The target is a copper-binding protein from Roseobacteraceae. Its binding site is a stretch of β-strand surface bordered by loops, with aromatic and aliphatic side chains lying among polar ones. The binder is a nanobody, a single antibody domain whose framework carries the loops CDR1, CDR2 and CDR3.

Target sequence: MYNSVRKTAMVSVTVGLVLSAGSAVAQTHYVLIHDRGFFPAVTYLQPGDKVQFTNEASDVRSILGDRKSWKSGNMSRGQTFTYPVDSKTPLQFVATGETRYGEVSYTGEISFAAPPLSE

Starting nanobody: DVQLVESGGGLVQAGGSLRLSCAASGFTFRVYLMYWGRQAPGKGREWVSGIDPVGNQTAYASSVKGRFTISRDNAKNTLYLQMNNLKPEDTALYYCARIADEYSGSGETYWGQGTQVTVSS

Here is the predicted structure of the unmutated complex.
Amino acid sequence: MYNSVRKTAMVSVTVGLVLSAGSAVAQTHYVLIHDRGFFPAVTYLQPGDKVQFTNEASDVRSILGDRKSWKSGNMSRGQTFTYPVDSKTPLQFVATGETRYGEVSYTGEISFAAPPLSE
Amino acid sequence: DVQLVESGGGLVQAGGSLRLSCAASGFTFRVYLMYWGRQAPGKGREWVSGIDPVGNQTAYASSVKGRFTISRDNAKNTLYLQMNNLKPEDTALYYCARIADEYSGSGETYWGQGTQVTVSS
């Protein structure tokens, strides 16, 4: 009886020629839209990254970048919207919506600063 | 497969406290934003509290701020909600949720079956 004595085959650990070129792949950052705000309230990222918004509010929401620089359009509950960020993207954005109790509006923010230390 | 299992609910008198737990499995818990929601009988879902992956940023609905505290233990893949000074209007099914992401292929929020909290006056 032989047991996996194929000694030569098991030493072939081909470390993949995955040359990490150091080029950053765009990171996707996730932001929840809820009935009364964004979470996180501040998203720390770098130019070239993306932000994916998910609407978990009870009603439709629309997001507008500061100075009307960009817009999501109407987002039904459960819909997502992904926005690519560059160095010229304004830092603030606003969600607006119509509810049966009236209009709602609230602000969220991106930051290119280093995130606060939390350990 | 993603699983979220809530526990710690029960019947409590107004002014009392409960601590909810949410055991997560089937995904890399420590990289996801997590939150608690609740649904009272005959009402829609209400967002309660959220916490970022590292536990640095937290947020609360105004109705629970100052009374509830969200936390997570990434080594145990567990999300918590400490509920103090409970009121009858806190009566609801409480569930934990993992935020949607496009890489999971679903684009949908995952949530558990919930744990019932009933606050008597």
């Amino acid at each position: 009886m032989y047991n996996s004595v194929r000694k030569t085959a098991m030493v072939s650990v081909t470390v993949g020629l995955v040359l990490s070129a150091g080029s950053a792949v765009a990171q996707t950052h996730y932001v929840l839209i809820h009935d009364r705000g964004f979470f996180p309230a501040v998203t720390y990222l770098q130019p070239g990254d993306k932000v994916q918004f998910t609407n978990e509010a009870s009603d439709v929401r629309s997001i507008l970048g500061d100075r009307k620089s960009w817009k999501s359009g109407n987002m039904s509950r459960g819909q997502t919207f992904t926005y690519p960020v560059d160095s010229k993207t304004p830092l603030q954005f606003v969600a607006t919506g119509e509810t049966r109790y009236g209009e709602v509006s609230y602000t969220g923010e991106i930051s290119f600063a280093a995130p606060p230390l939390s350990e | 497969d993603v699983q979220l299992v809530e526990s710690g609910g029960g019947l409590v008198q107004a002014g009392g406290s409960l601590r909810l737990s949410c055991a997560a499995s089937g995904f890399t818990f420590r990289v996801y934003l997590m939150y608690w929601g609740r649904q009272a009988p005959g009402k829609g879902r209400e967002w309660v509290s959220g916490i970022d992956p590292v536990g640095n940023q937290t947020a609360y609905a105004s109705s629970v701020k100052g009374r509830f505290t969200i936390s997570r233990d990434n080594a145990k893949n567990t999300l918590y909600l400490q509920m103090n000074n409970l009121k009858p209007e806190d009566t609801a099914l409480y569930y934990c949720a993992r935020i949607a992401d496009e890489y999971s292929g679903s684009g949908e929020t995952y949530w558990g079956q919930g744990t019932q909290v009933t606050v008597s006056s």

Residues are numbered sequentially along each chain, not by an antibody scheme. All structures and changes in binding here are predictions, not measurements.

At the start, the binder's L33, W47 and A59 gather around target F39, while its Y35, W47 and I99 meet target L32. Binder D101 rests against target Y30, and framework R45 forms a salt bridge with target E56. Each mutant is made from the best design so far, called the parent, and is compared with it.

The first mutant combines V31I, G55T and S106K, and its predicted affinity is higher. In CDR2, G55 has no lasting contact, whereas T55 lies against target Y44 and P116. The nanobody shifts, bringing its D52 onto target F39 and P40 and its V54 onto target P115. In exchange, binder N56 loosens from target S118, and binder Q57 loses a hydrogen bond to the backbone of target V42. Binder positions 31 and 106 make no steady contact before or after. Added packing around CDR2 is a plausible explanation, though no single mutation can be credited. All three are carried forward.

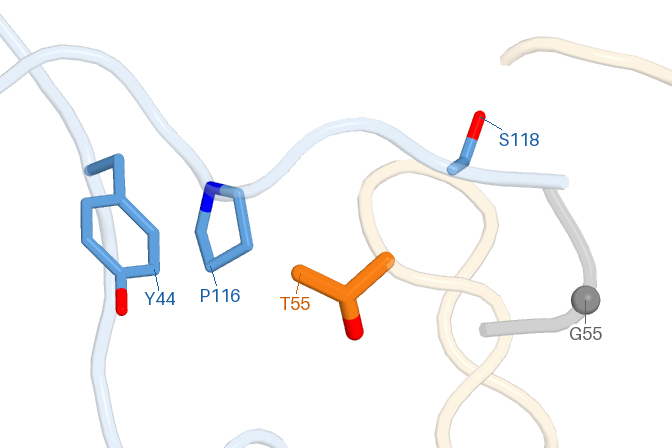
G55T near target Y44, P116 and S118, with the old binder laid onto the new pose; close-ups show the old side chain in gray, the new in orange and target residues in blue. In every panel, a dashed line is a polar contact in that particular model; the text goes by what most predictions agree on, which may be fewer bonds.

L33Q, in CDR1, is predicted to weaken binding greatly. The parent's leucine sits against target F39, and with glutamine the nanobody has no reliable placement. A polar amide is probably a poor substitute for hydrocarbon beside this ring, since burying it costs hydrogen bonds to water.

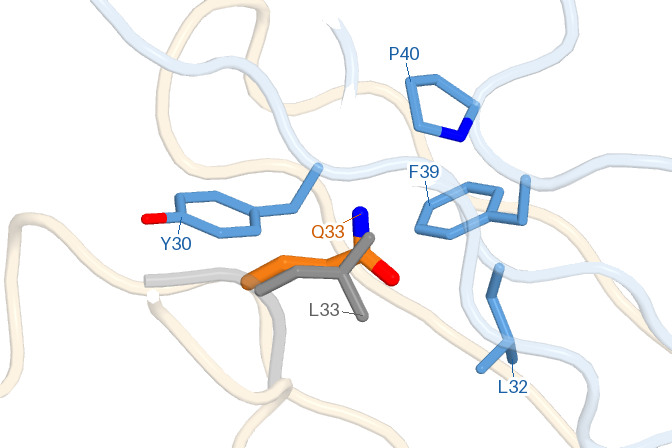
L33Q with target Y30, L32, F39 and P40.

With G50H, in CDR2, predicted affinity is much lower. The glycine only grazes target F39, and the mutant yields no convincing complex. A light contact need not mean there is a cavity to fill: the missing side chain may be what lets the target's ring come close.

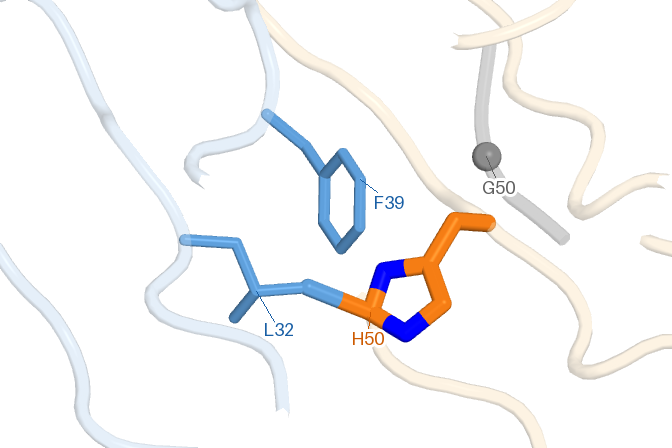
G50H beside target L32 and F39.

The combination of L33A, N56G and A100V comes out far behind in the prediction. In the parent, L33 meets target F39, N56 brushes target S118 and E119, and A100 in CDR3 has a backbone hydrogen bond with target Q52. The mutant cannot be placed with confidence. Shortening the leucine may remove useful packing, but the other mutations could also contribute.

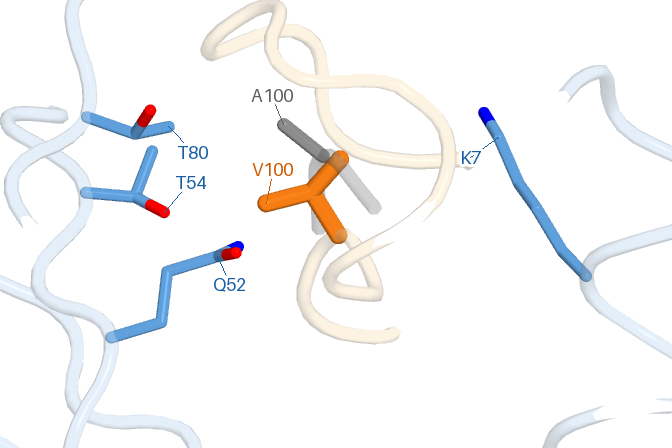
A100V with target K7, Q52, T54 and T80.

Together, L33F, Y35F and I99W are predicted to be strongly deleterious. The original residues cover the hydrophobic middle of the site: L33 on target F39, Y35 on target L32, and I99 on target Y30, L32 and T54. No dependable pose emerges for the mutant. All the replacements are hydrophobic, so the trouble may be added bulk or the lost tyrosine hydroxyl.

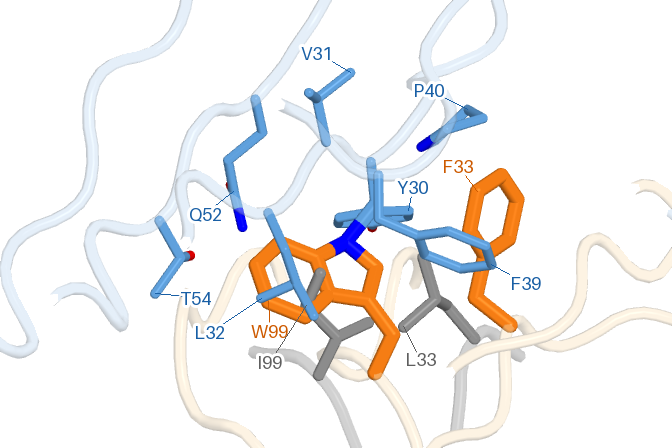
I99W and L33F among target Y30, L32, F39, P40 and T54.

A mutant carrying I31F, D52Y and V54T has much lower predicted affinity. The parent's I31 has no stable partner, but its D52 lies on target F39 and P40, and its V54 on target P115. How the mutant would sit is unresolved. Tyrosine may crowd the space that aspartate occupies, and threonine puts a hydroxyl where valine offers a methyl group, but these effects cannot be separated.

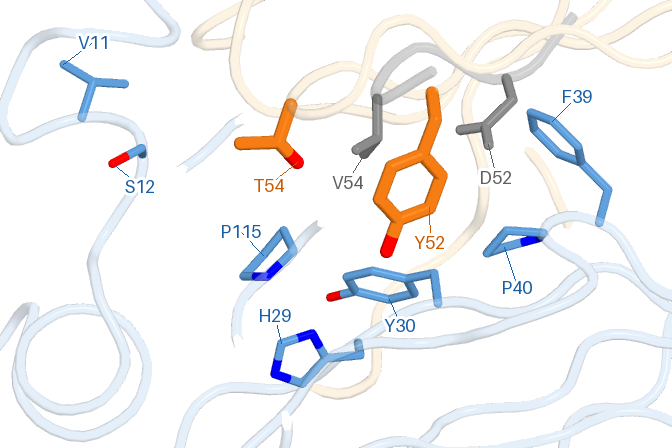
D52Y and V54T with target residues including Y30, F39, P40 and P115.

G50M is predicted to weaken binding sharply. The glycine's slight contact with target F39 again gives way to a complex that cannot be modelled reliably. Methionine is flexible and nonpolar, yet it fares like histidine, which points to size more than polarity as the obstacle.

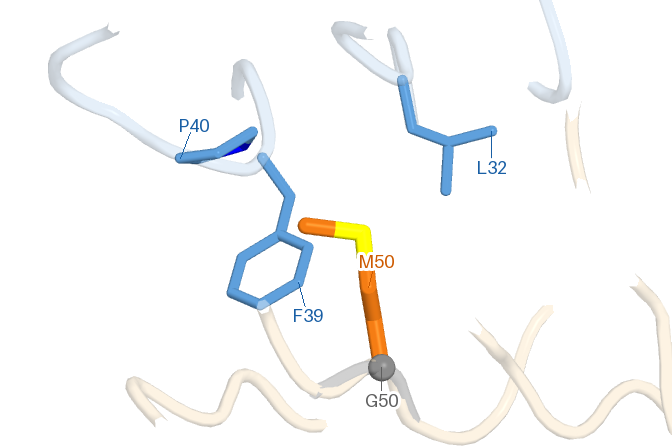
G50M laid onto the parent's pose, with target L32, F39 and P40.

N56P, in CDR2, comes out ahead in the prediction. The asparagine only skims target S118 and E119, and proline has no steady contact at all. The gains appear elsewhere, with binder L33 settling on target Y30, W47 on target F39, and Q57 on target P40. Proline restricts the backbone, so it may favor a loop shape that presents other residues well. This mutant becomes the parent.

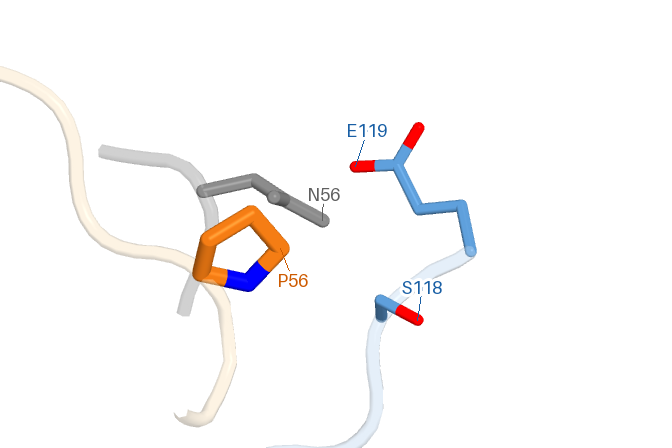
N56P near target S118 and E119.

For I99Y, in CDR3, predicted affinity is far lower. Isoleucine fits against target Y30, L32 and T54, whereas the tyrosine mutant finds no trustworthy pose. A long, flat ring probably suits this spot less well than a compact, branched side chain.

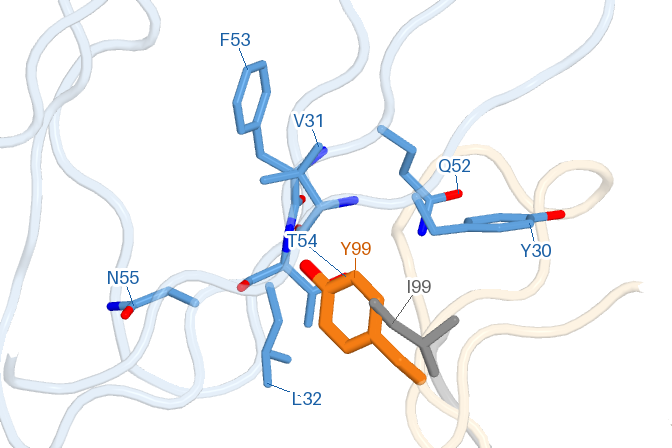
I99Y laid onto the parent's pose, with target residues including Y30, L32 and T54.

Combining Y35R, G50Y and D101S is predicted to be highly deleterious. The parent's Y35 contacts target L32 and E56, its G50 just reaches target F39, and its D101 both leans on and hydrogen-bonds to target Y30. The mutant's placement is uncertain. Possible causes include a charge beside the target's leucine, bulk at binder position 50, and a serine too short to reach the target's tyrosine.

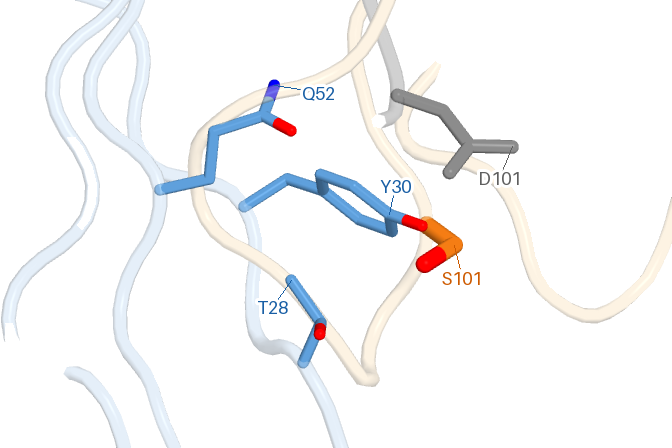
D101S laid onto the parent's pose, with target T28, Y30 and Q52.

L33Q, now made in the parent that carries P56, comes out far behind in the prediction. Here the leucine touches both Y30 and F39 of the target, and glutamine again leaves no credible complex. The same result in two backgrounds supports a preference for a nonpolar side chain.

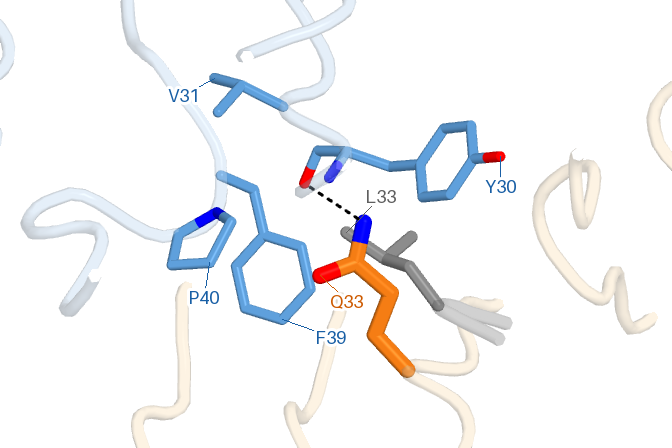
L33Q with target Y30, V31, F39 and P40.

The CDR3 mutation T109L gives much lower predicted affinity. Threonine hardly reaches target T54, while leucine lies against both T54 and E56. However, binder D101 loses its hydrogen bond to target Y30, binder W111 leaves target E56, and binder L33 trades target Y30 for P40. The local gain seems to come at the expense of the wider fit, which is why a mutation must be judged across the whole interface.

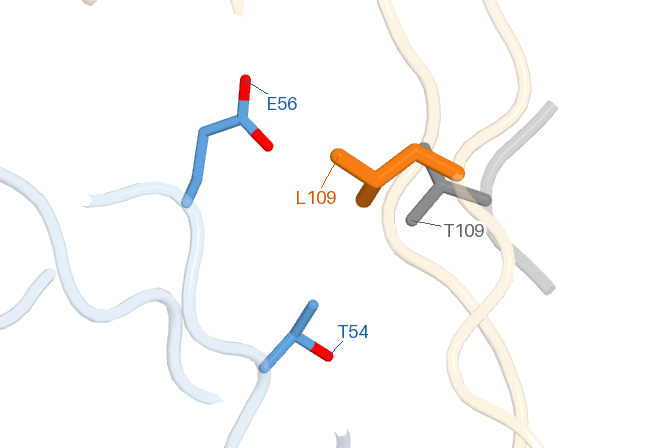
T109L beside target T54 and E56.

Y103N, also in CDR3, is predicted to strengthen binding. Tyrosine makes only glancing contact with target T28, whereas asparagine forms a hydrogen bond to it. The short amide probably has a more suitable reach for this polar partner than the large ring does. The mutation is kept in the parent.

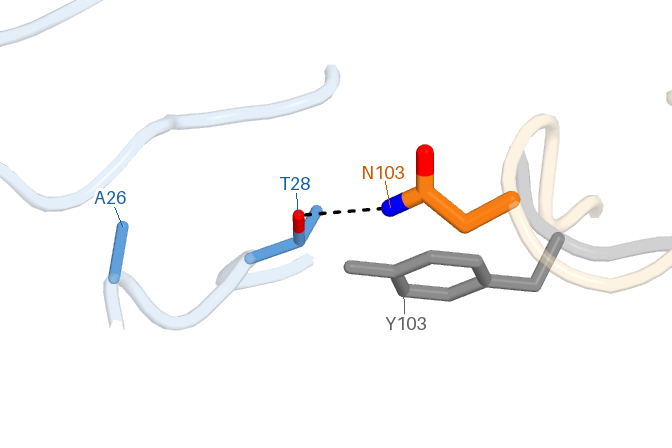
Y103N near target A26 and T28.

Predicted affinity falls steeply with Y35R, G50S and V54A. In the parent, Y35 rests on target L32 and E56, G50 lightly touches target F39, and V54 meets target P115. The mutant has no well-defined binding mode. Even serine may be too large at position 50, but it arrives with a new charge and a shortened hydrophobic side chain, so its own effect is unknown.

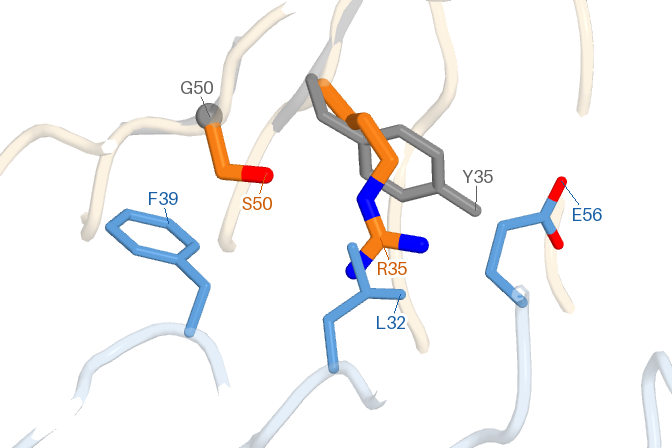
Y35R and G50S laid onto the parent's pose, with target L32, F39 and E56.

E102L, in CDR3, is predicted to be severely deleterious. The glutamate hydrogen-bonds to target T80 and T82, lies against Q52 and T80, and has a backbone hydrogen bond with Q52. Leucine keeps none of this and merely brushes target T28. The nanobody moves, and although its Q57 gains a hydrogen bond to the backbone of target A41, its W47 leaves target F39, its I99 leaves target L32, and its R45 loses a backbone hydrogen bond with target R77. The carboxylate appears to anchor CDR3 in a way that hydrocarbon cannot.

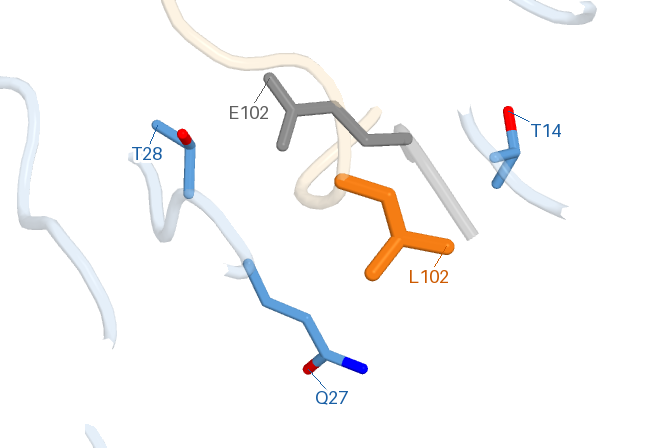
E102L with target T14, Q27 and T28, the old binder laid onto the new pose.

I99Y, made in the parent that carries N103, is predicted to weaken binding greatly. This time a shifted complex is modelled, in which tyrosine keeps the isoleucine's contacts with target Y30 and L32 but not T54. Binder L33 moves from target Y30 to P40, binder Q57 comes off target P40, and binder D101 loses its hydrogen bond to target Y30. The ring seems to fit only by displacing other parts of the interface.

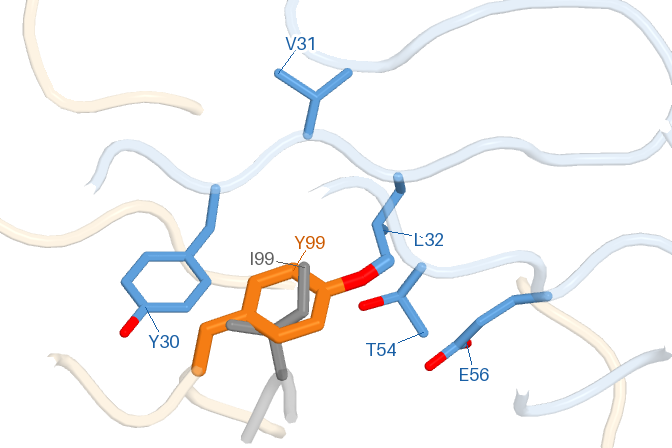
I99Y with target Y30, V31, L32, T54 and E56.

The mutant with T55M, I99F and A100N falls far behind in the prediction. At binder position 55, contact with target P115 and P116 becomes contact with Y44 and P116. F99 retains target Y30 and L32 but loses T54, and N100 preserves the backbone hydrogen bond with target Q52. As the pose changes, binder Q57 bonds to the backbone of target A41, but L33 leaves target Y30 and Y35 leaves target L32 and E56. An aromatic residue at position 99 is again a suspect, though it is not isolated here.

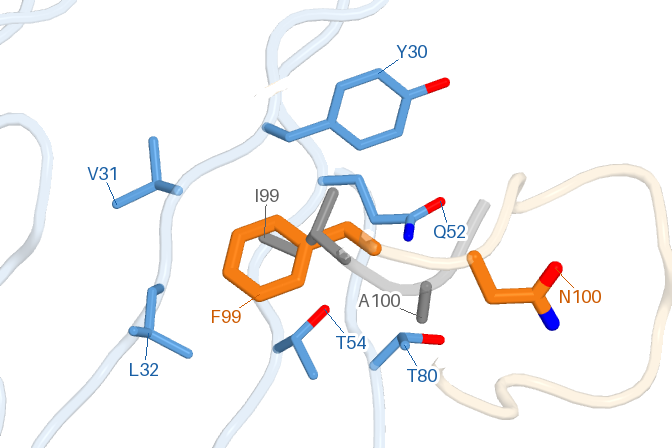
I99F and A100N among target Y30, L32, Q52, T54 and T80.

With L33A, Q57E and T58K, predicted affinity is much lower. The parent's L33 spans target Y30 and F39, its Q57 rests on target P40 and hydrogen-bonds to the backbone of V42, and its T58 grazes target F39. No reliable arrangement is found for the mutant. Alanine lacks leucine's reach, and glutamate lacks glutamine's side-chain hydrogen-bond donor. Either could matter, as could the added lysine.

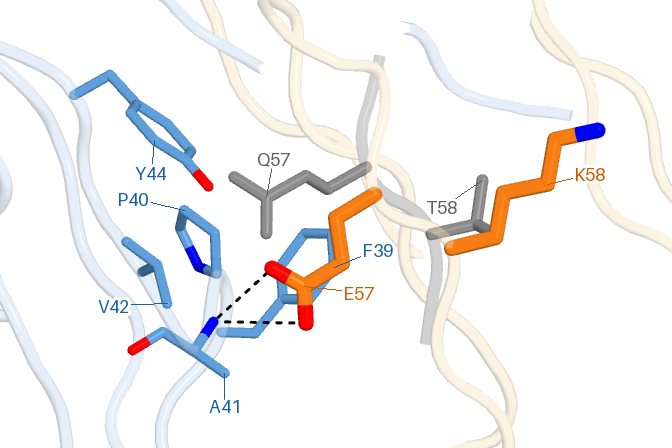
Q57E and T58K with target F39, P40, A41, V42 and Y44.

The best design overall carries V31I, G55T, N56P, Y103N and S106K. Its predicted affinity is far higher than that of the starting nanobody, and its interface is modelled with moderate confidence.

Final sequence: DVQLVESGGGLVQAGGSLRLSCAASGFTFRIYLMYWGRQAPGKGREWVSGIDPVTPQTAYASSVKGRFTISRDNAKNTLYLQMNNLKPEDTALYYCARIADENSGKGETYWGQGTQVTVSS

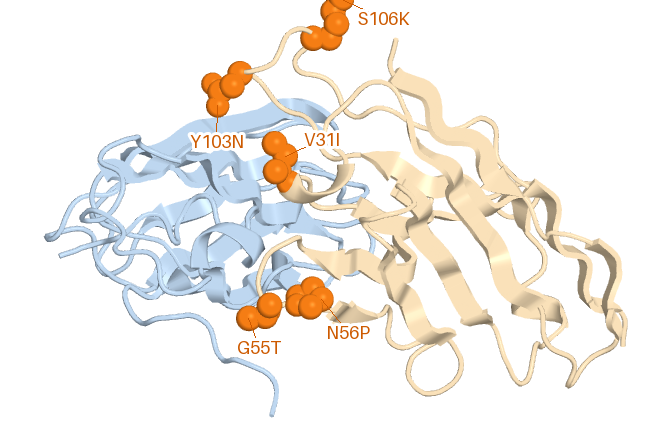
The whole final complex, with the target in pale blue, the binder in pale orange and side chains that differ from the start as orange spheres.

Against this target, the predictions favor a closely fitted hydrophobic cover over Y30, L32 and F39. The binder supplies it with medium-sized aliphatic side chains at 33 and 99, aromatic ones at 35 and 47, and glycine at 50, which probably leaves room for target F39. In CDR2, the favored combination has D52 against target F39 and P40, the compact V54 and T55 against the target's P115–P116 pair, proline at 56, and Q57 bonded to the target's backbone.

Around this center, the predictions favor polar side chains that reach a partner: binder D101 to target Y30, E102 to target T80 and T82, and N103 to target T28. Framework R45 adds a salt bridge with target E56, although neither it nor W47 is tested by mutation. The changes to avoid in the binder are bulk at 50, aromatic rings at 99, a polar or probably a shortened side chain at 33, and leucine at 102 or 109. Extra hydrophobic surface is not expected to help when it unsettles the packing and hydrogen bonds already in place.